Side-chain substitutions in an antibody Fv against a DUF5615 domain-containing protein

A protein surface that mixes hydrophobic side chains, acidic groups and exposed backbone poses a chemical problem: a binder must cover the nonpolar parts without stranding polar groups away from water or a hydrogen-bonding partner. The target here, a bacterial DUF5615 domain-containing protein, offered such a surface across two helical segments and a short loop.

Target sequence: MKIWVDAQLPPTLASWLTETFGLEASALRDLGLRDAQDMEIFGAARAENVVIITKDSDFIDLVCRLGSPPQILWLTCGNVTNRNLRKLLMATLPNALEQLQQGEMIVEITNTP

Starting heavy-chain and light-chain variable domains: VH: QVQLQESGPGLVKPSETLSLTCTVSGFSIDEDFWHWVRQAPGKGLEWLGVIMGGGGTYYNTPFTSRLTISVDTSKNQFSLKLSSVTAADTAVYYCARLYSGAFDHWGQGTLVTVSS VL: EIVLTQSPDFQSVTPKEKVTITCRASQSISKFLHWYQQKPDQSPKLLIKHISTLESGIPSRFSGSGSGTDFTLTINSLEAEDAATYYCQQHDFFSDTFGQGTKLEIK

Co-folded model of the target and the binder:
């Protein structure tokens, strides 16, 4: 499973996912896609069969219209500190990854208790 | 700077439960993933399972019915229980930390012998 | 479930020789393949992570390479202290697998 981290998320999130979860993760800016349009990012992600982590509903709309791949991990937790985002992901990401592994096109992570 | 240390009984009777504890220092246990690996005498390394500090666990398939890994954040410790042991469970047991998909820190290991 | 098969199981080697150990995976691995050294009565020691990245403090005579299903640990100019058992390991999601090990002995 390859993971791409959207440019609107903290720039260190991809390295933290690798360090803590042992995941193959890259930030879009490190892939030369920082200034790319959403459709260009989607097309590249489809070609690489990746999971995009994003807060942006535009990727949700694209997957609903064009189908998977890519798969989407959609963060709807609002504005949180990097520390609180990491705590949320420590609690929720294992189950989200299992759902993605089972073929879910879109998995939502929110801070609902 | 991370240090791990196994502790527990070195001798366990067949059919009983093997119980070990790993004490973590130099890092907060609730911020990472913690593993158990064992090695039977003269044999290779065998991954048993993982716990993250929040309590989620994943076990190697042969052990899913017998293995329990737990965490005590107040003591900065995680523990292993292996039920219904036989002589085949005689091994050196290691605790380890995963970093970037690799085990960069290991405990010194503790030998557990299953014998009458 | 990924199975790692190492070759050879055992090798008797002369100091200063070049030594090659292989690890074959049952499925393709992208980057989370690592190598460990274990000396008698010691814990495993991480040598190489992510196929080819040498850990801090590991001598430069050790190197790793490979892609897909085929991976190699190389020791250029073996030294006596390199007599040990070597393991490959892969990480996939939250599960891990070790190869069966390769024991190196000094002639």
């Amino acid at each position: 499973m390859k993971i791409w981290v959207d440019a609107q998320l903290p720039p260190t999130l991809a390295s933290w996912l690798t360090e803590t979860f042992g995941l193959e993760a890259s930030a879009l800016r490190d892939l030369g896609l920082r200034d790319a349009q959403d459709m260009e990012i989607f097309g590249a992600a489809r070609a690489e069969n990746v999971v995009i982590i994003t807060k942006d509903s535009d990727f949700i709309d694209l997957v609903c219209r064009l189908g998977s791949p890519p798969q989407i991990l959609w963060l709807t937790c609002g504005n949180v500190t990097n520390r609180n985002l990491r705590k949320l992901l420590m609690a929720t990401l294992p189950n989200a990854l299992e759902q993605l592994q089972q073929g879910e096109m879109i998995v939502e992570i929110t801070n609902t208790p | 700077q991370v240090q791990l240390q196994e502790s527990g009984p070195g001798l366990v009777k067949p059919s009983e439960t093997l119980s070990l504890t790993c004490t973590v220092s130099g890092f907060s246990i609730d911020e990472d993933f913690w593993h158990w690996v064992r090695q039977a005498p003269g044999k290779g390394l065998e991954w048993l399972g993982v716990i993250m500090g929040g309590g989620g666990t994943y076990y190697n398939t042969p052990f899913t019915s017998r293995l329990t890994i737990s965490v005590d954040t107040s003591k900065n410790q995680f523990s292993l229980k292996l039920s219904s042991v036989t002589a085949a469970d005689t091994a050196v047991y290691y605790c380890a930390r995963l970093y970037s998909g690799a085990f960069d820190h290991w405990g010194q290991g503790t030998l557990v012998t299953v014998s009458s | 479930e990924i199975v790692l098969t190492q070759s050879p199981d055992f090798q008797s080697v002369t100091p200063k020789e070049k030594v090659t150990i292989t690890c074959r995976a049952s499925q393709s691995i992208s980057k989370f393949l690592h190598w460990y050294q274990q000396k008698p009565d010691q814990s495993p020691k991480l040598l190489i992570k992510h196929i080819s990245t040498l850990e801090s403090g590991i001598p430069s005579r050790f190197s790793g390479s490979g892609s897909g299903t085929d991976f190699t640990l190389t020791i250029n100019s073996l030294e006596a202290e390199d007599a040990a058992t070597y393991y490959c390991q892969q990480h996939d999601f939250f599960s891990d697998t070790f190869g069966q090990g390769t024991k190196l002995e000094i002639k």

All structures and changes in binding described here came from computation, and none was checked by experiment. Residues are numbered sequentially along each chain, not by an antibody convention.

In the starting model, the light chain lay across the target loop from Gly22 to Glu24, while the heavy chain reached target Glu19, Met90 and Glu98. Both chains met target Phe21 and Pro94. Each variant was compared with the baseline, meaning the best design up to that point.

Variant 1. In the light-chain F94W variant, the predicted interaction with the target was greatly weakened. Phe94, in CDR-L3, had rested against a hydrophobic patch formed by target Phe21, Pro94 and Leu97. With tryptophan, the complex could not be modelled reliably, which suggested that the larger ring system did not fit there. Phe94 was kept.

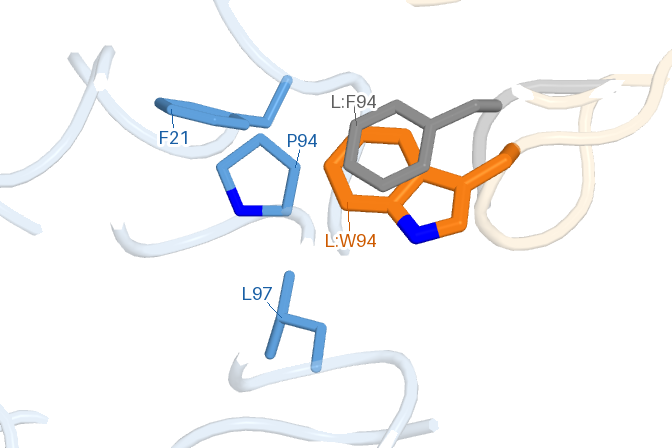
Light-chain F94W beside target Phe21, Pro94 and Leu97, with the old side chain in gray, the new one in orange and target residues in blue. These views use one predicted model apiece and draw its polar contacts as dashes; the text counts only contacts that most of the models share.

Variant 2. With heavy-chain L98N, recognition of the target was predicted to deteriorate sharply. Leu98, in CDR-H3, had only grazed target Glu19 and Gly22, yet the asparagine variant gave no dependable binding geometry. Such slight contacts did not explain the loss, although a nonpolar side chain may have been needed to support the shape of CDR-H3. Leu98 stayed.

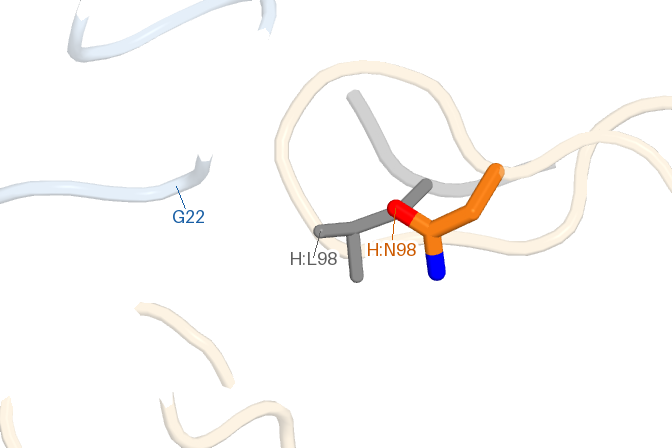
Heavy-chain L98N near target Gly22.

Variant 3. In the light-chain H91V variant, computed recognition of the target was far poorer than in the baseline. His91, in CDR-L3, had hydrogen-bonded to the backbone of target Phe21 and Gly22 and lain against Gly22. The variant could not be placed on the target with confidence, plausibly because valine is short and its side chain cannot form hydrogen bonds. His91 was retained.

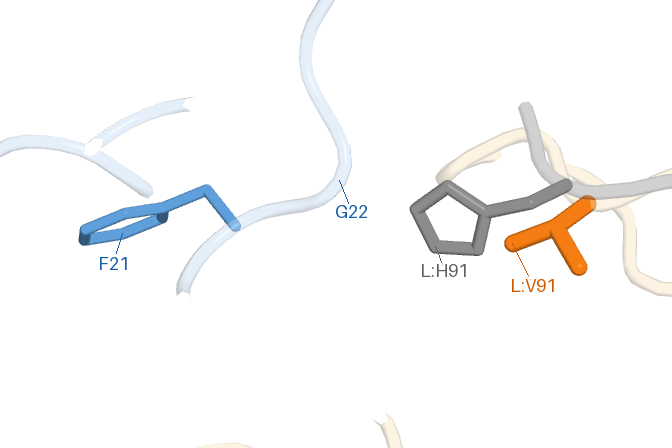
Light-chain H91V, laid onto the earlier design's pose, with target Phe21 and Gly22.

Variant 4. Heavy-chain Y58R probably left the binder holding the target more tightly, according to the prediction. Tyr58, in CDR-H2, had contacted target Pro94 and Glu98 and hydrogen-bonded to the latter. Arginine formed a salt bridge with Glu98 instead, while heavy-chain Tyr99 lost its hydrogen bond to target Glu19. A positive charge suits an acidic neighbor, but this comparison could not separate the value of adding arginine from that of removing tyrosine. Y58R entered the baseline.

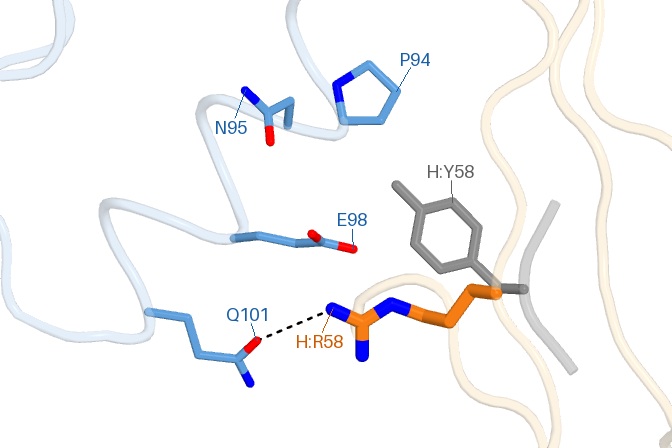
Heavy-chain Y58R with target Pro94, Asn95, Glu98 and Gln101.

Variant 5. Light-chain F32L was expected to lower affinity for the target severely. The ring of Phe32, in CDR-L1, had spread over target Thr18, Gly22, Leu23 and Glu24, whereas leucine yielded no trustworthy model of the complex. Since leucine is also hydrophobic, the broad, flat face of the ring was probably what suited this stretch of the target. Phe32 remained.

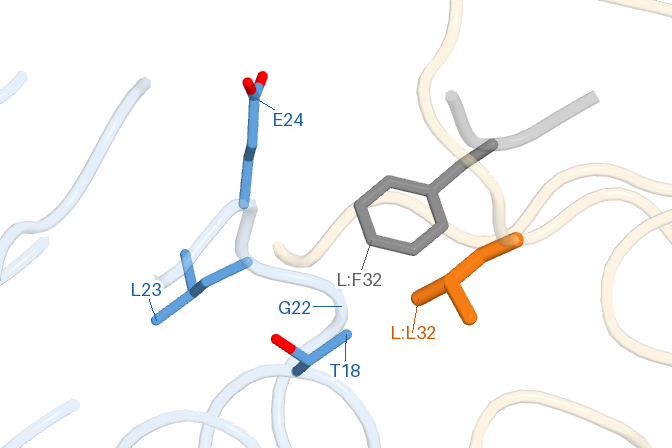
Light-chain F32L with target Thr18, Gly22, Leu23 and Glu24.

Variant 6. The calculations indicated that heavy-chain G56N favored complex formation. Gly56, in CDR-H2, had made no persistent contact with the target, but asparagine reached target Pro94. A modest side chain apparently filled unused space beside the helix, with an amide that could tolerate partial exposure to water. G56N was carried forward alongside Y58R.

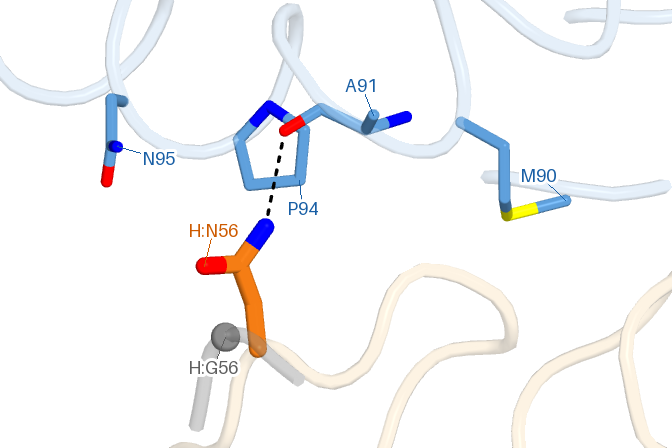
Heavy-chain G56N with target Met90, Ala91, Pro94 and Asn95.

Variant 7. In the heavy-chain F33V variant, the modelled interaction with the target was strengthened. Phe33, in CDR-H1, had touched target Thr20, Phe21 and Met90. Valine kept Thr20 and Phe21 but gave up Met90, and heavy-chain Met52 and Leu98 now settled against target Phe21 as well. Removing a bulky ring may have let these neighbors close in on the target's own aromatic side chain. F33V joined the baseline.

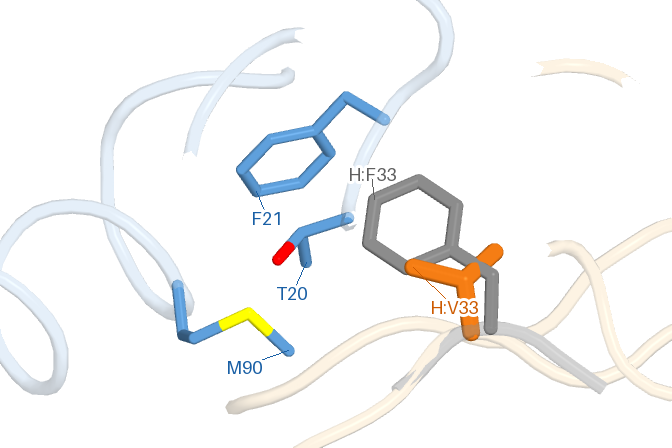
Heavy-chain F33V with target Thr20, Phe21 and Met90.

Variant 8. With light-chain H91Y, recognition of the target was predicted to continue essentially unaltered. Like histidine, tyrosine lay against target Gly22 and hydrogen-bonded to the Phe21 backbone, but it lacked the bond to Gly22. Heavy-chain Asn56 meanwhile traded a hydrogen bond with the backbone of target Ala91 for one with target Asn95. Set beside the valine result, this suggested that light-chain position 91 needed a ring able to hydrogen-bond to the target backbone. His91 stayed in the baseline.

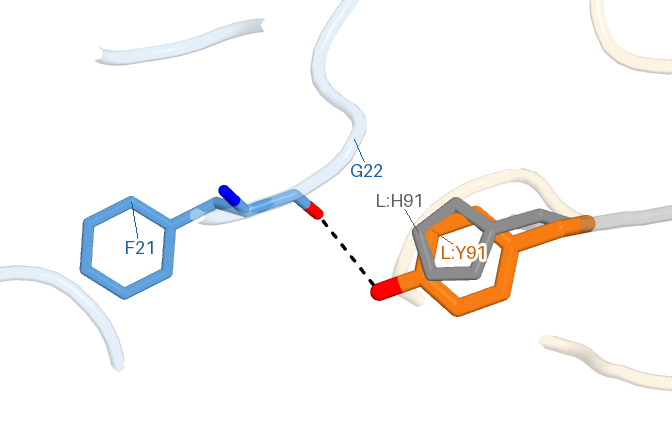
Light-chain H91Y with target Phe21 and Gly22.

Variant 9. In the light-chain F32Y variant, predicted recognition was poorer than in the baseline. Tyrosine still covered target Gly22, Leu23 and Glu24 and added a hydrogen bond to the Leu23 backbone, but it lost the contact with target Thr18. Heavy-chain Arg58 also gained a hydrogen bond to target Asn95. The new bonds may not have repaid the lost packing or the cost of stripping water from the hydroxyl. The setback was smaller than with leucine, consistent with a preference for a ring, and Phe32 was kept.

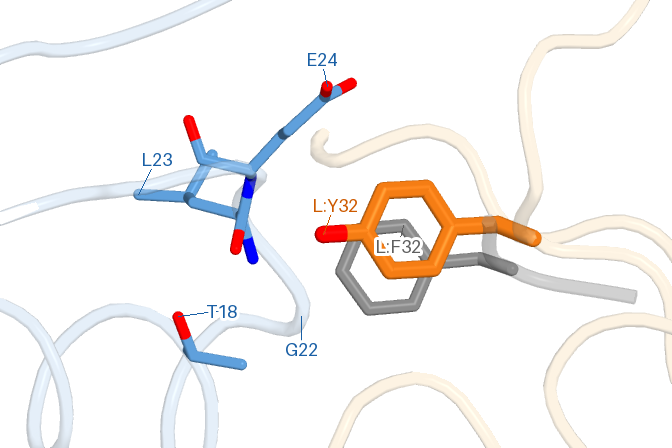
Light-chain F32Y with target Thr18, Gly22, Leu23 and Glu24.

Variant 10. Heavy-chain Y99F probably left the binder holding the target about as tightly, as computed. Tyr99, in CDR-H3, leaned on target Glu19, and phenylalanine did the same, while heavy-chain Asn56 picked up a hydrogen bond to target Asn95. The tyrosine's hydrogen bond to Glu19 had already disappeared in variant 4, so removing the hydroxyl presumably cost little. The baseline did not change.

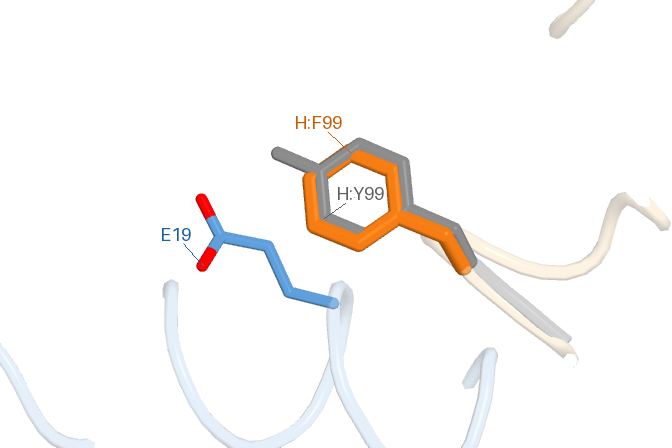
Heavy-chain Y99F beside target Glu19.

Variant 11. Heavy-chain M52W was expected to raise affinity for the target. Met52, in CDR-H2, had contacted target Phe21 and Pro94. Tryptophan kept these partners, while heavy-chain Val33 lost touch with Phe21. The gain may therefore have come from a better fit to the same residues, since a broad, rigid indole pairs well with both phenyl and proline rings. M52W was added to the baseline.

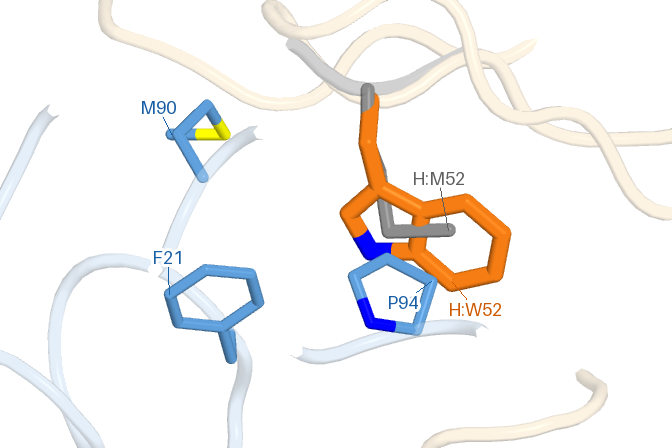
Heavy-chain M52W with target Phe21, Met90 and Pro94.

Variant 12. In the heavy-chain Y99T variant, the predicted interaction with the target was roughly preserved. Threonine only brushed target Glu19, against which the tyrosine had rested. Together with Y99F, this implied that neither the hydroxyl nor the ring contributed much. With no clear gain, Tyr99 remained.

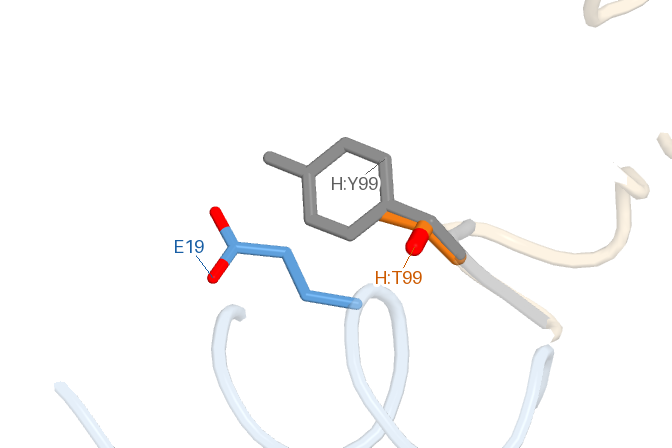
Heavy-chain Y99T beside target Glu19.

Variant 13. With heavy-chain N56F, recognition of the target was predicted to deteriorate. Phenylalanine maintained the contact with target Pro94 but could not reproduce the asparagine's hydrogen bond to the backbone of target Ala91. Elsewhere, heavy-chain Val33 regained target Phe21, heavy-chain Trp52 reached target Met90 and Leu93, and light-chain Phe93 lost its contact with target Phe21. The added nonpolar contacts apparently did not compensate, suggesting that a compact polar group suited this spot better. Asn56 was retained.

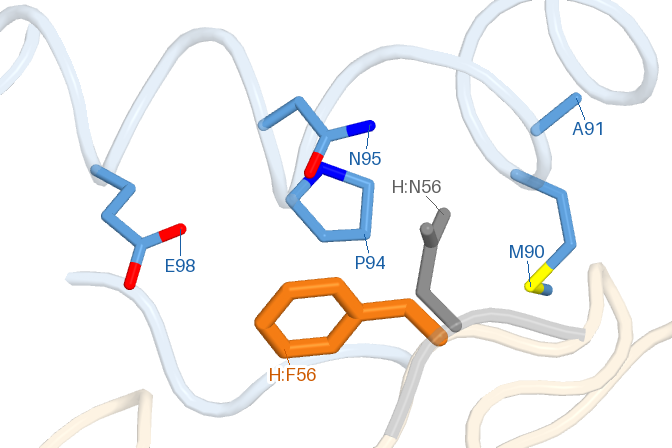
Heavy-chain N56F with target Met90, Ala91, Pro94, Asn95 and Glu98.

Variant 14. In the heavy-chain D32S variant, computed recognition was about equal to that of the baseline. Asp32, in CDR-H1, made only glancing contact with target Met90, as did serine. The position seemed too peripheral for the loss of charge to matter, and the substitution was not carried forward.

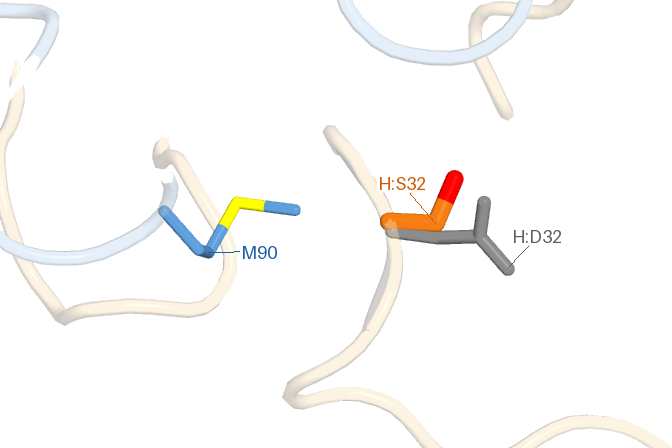
Heavy-chain D32S near target Met90.

Variant 15. Heavy-chain R58N probably left binding about as tight as before, by the prediction. The salt bridge to target Glu98 vanished and asparagine found no lasting partner on the target, while heavy-chain Val33 recovered its contact with target Phe21. The salt bridge thus appeared dispensable in this background. The gain in variant 4 may have owed more to removing tyrosine, or the restored packing may have offset the loss here. Arg58 stayed.

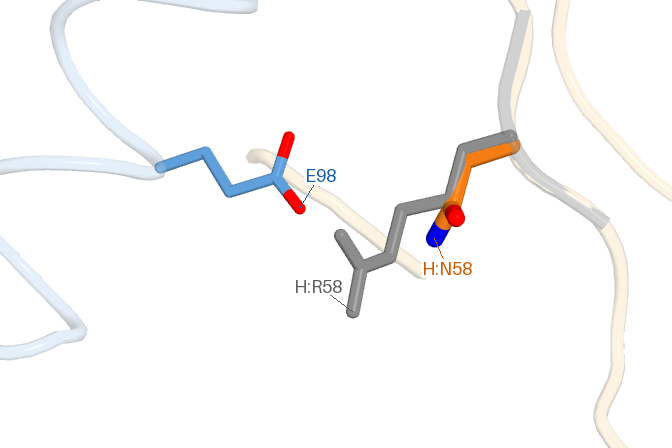
Heavy-chain R58N beside target Glu98.

The best design overall was variant 11, which combined heavy-chain F33V+M52W+G56N+Y58R with the unchanged light chain. It was predicted to bind far better than the starting design, and its interface was modelled with confidence.

Final sequences: VH: QVQLQESGPGLVKPSETLSLTCTVSGFSIDEDVWHWVRQAPGKGLEWLGVIWGGGNTRYNTPFTSRLTISVDTSKNQFSLKLSSVTAADTAVYYCARLYSGAFDHWGQGTLVTVSS VL: EIVLTQSPDFQSVTPKEKVTITCRASQSISKFLHWYQQKPDQSPKLLIKHISTLESGIPSRFSGSGSGTDFTLTINSLEAEDAATYYCQQHDFFSDTFGQGTKLEIK

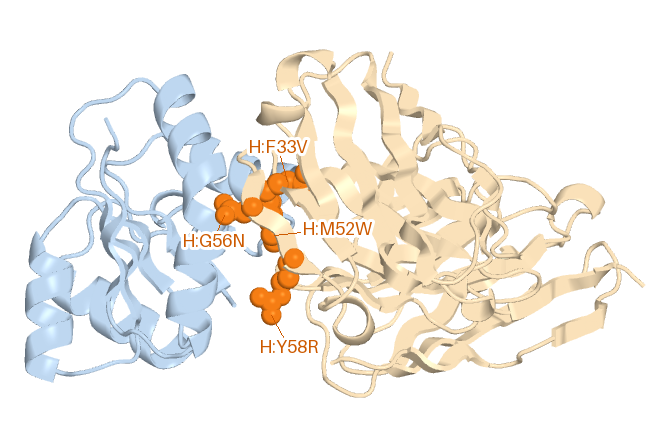
The whole final complex, with the target in pale blue, the binder in pale orange and the side chains that differ from the start as orange spheres.

On the light chain, the predictions favored rings against the target loop: phenylalanine at position 32, and histidine or tyrosine at position 91 to bond to the backbone. They also favored phenylalanine over tryptophan at position 94. In the final model, that residue lay against target Leu97, Glu98 and Gln101, while light-chain Phe93 covered target Phe21, Leu23, Pro94 and Leu97. Phe93 was never varied, nor were light-chain Ser30 and heavy-chain Ser100, which hydrogen-bonded to target Glu24 and the Glu19 backbone, respectively.

On the heavy chain, the predictions favored nonpolar side chains of complementary size around target Thr20, Phe21 and Pro94: a small valine at 33, a broad tryptophan at 52 and leucine at 98. Position 56 did best with asparagine, within reach of the target Ala91 backbone. Position 58 preferred arginine to tyrosine but also accepted asparagine, and positions 32 and 99 tolerated the substitutions tried. The predictions argued most strongly against light-chain Leu32, Val91 and Trp94 and heavy-chain Asn98, and less strongly against a hydroxyl on the ring at light-chain position 32 or a bulky aromatic group at heavy-chain position 56.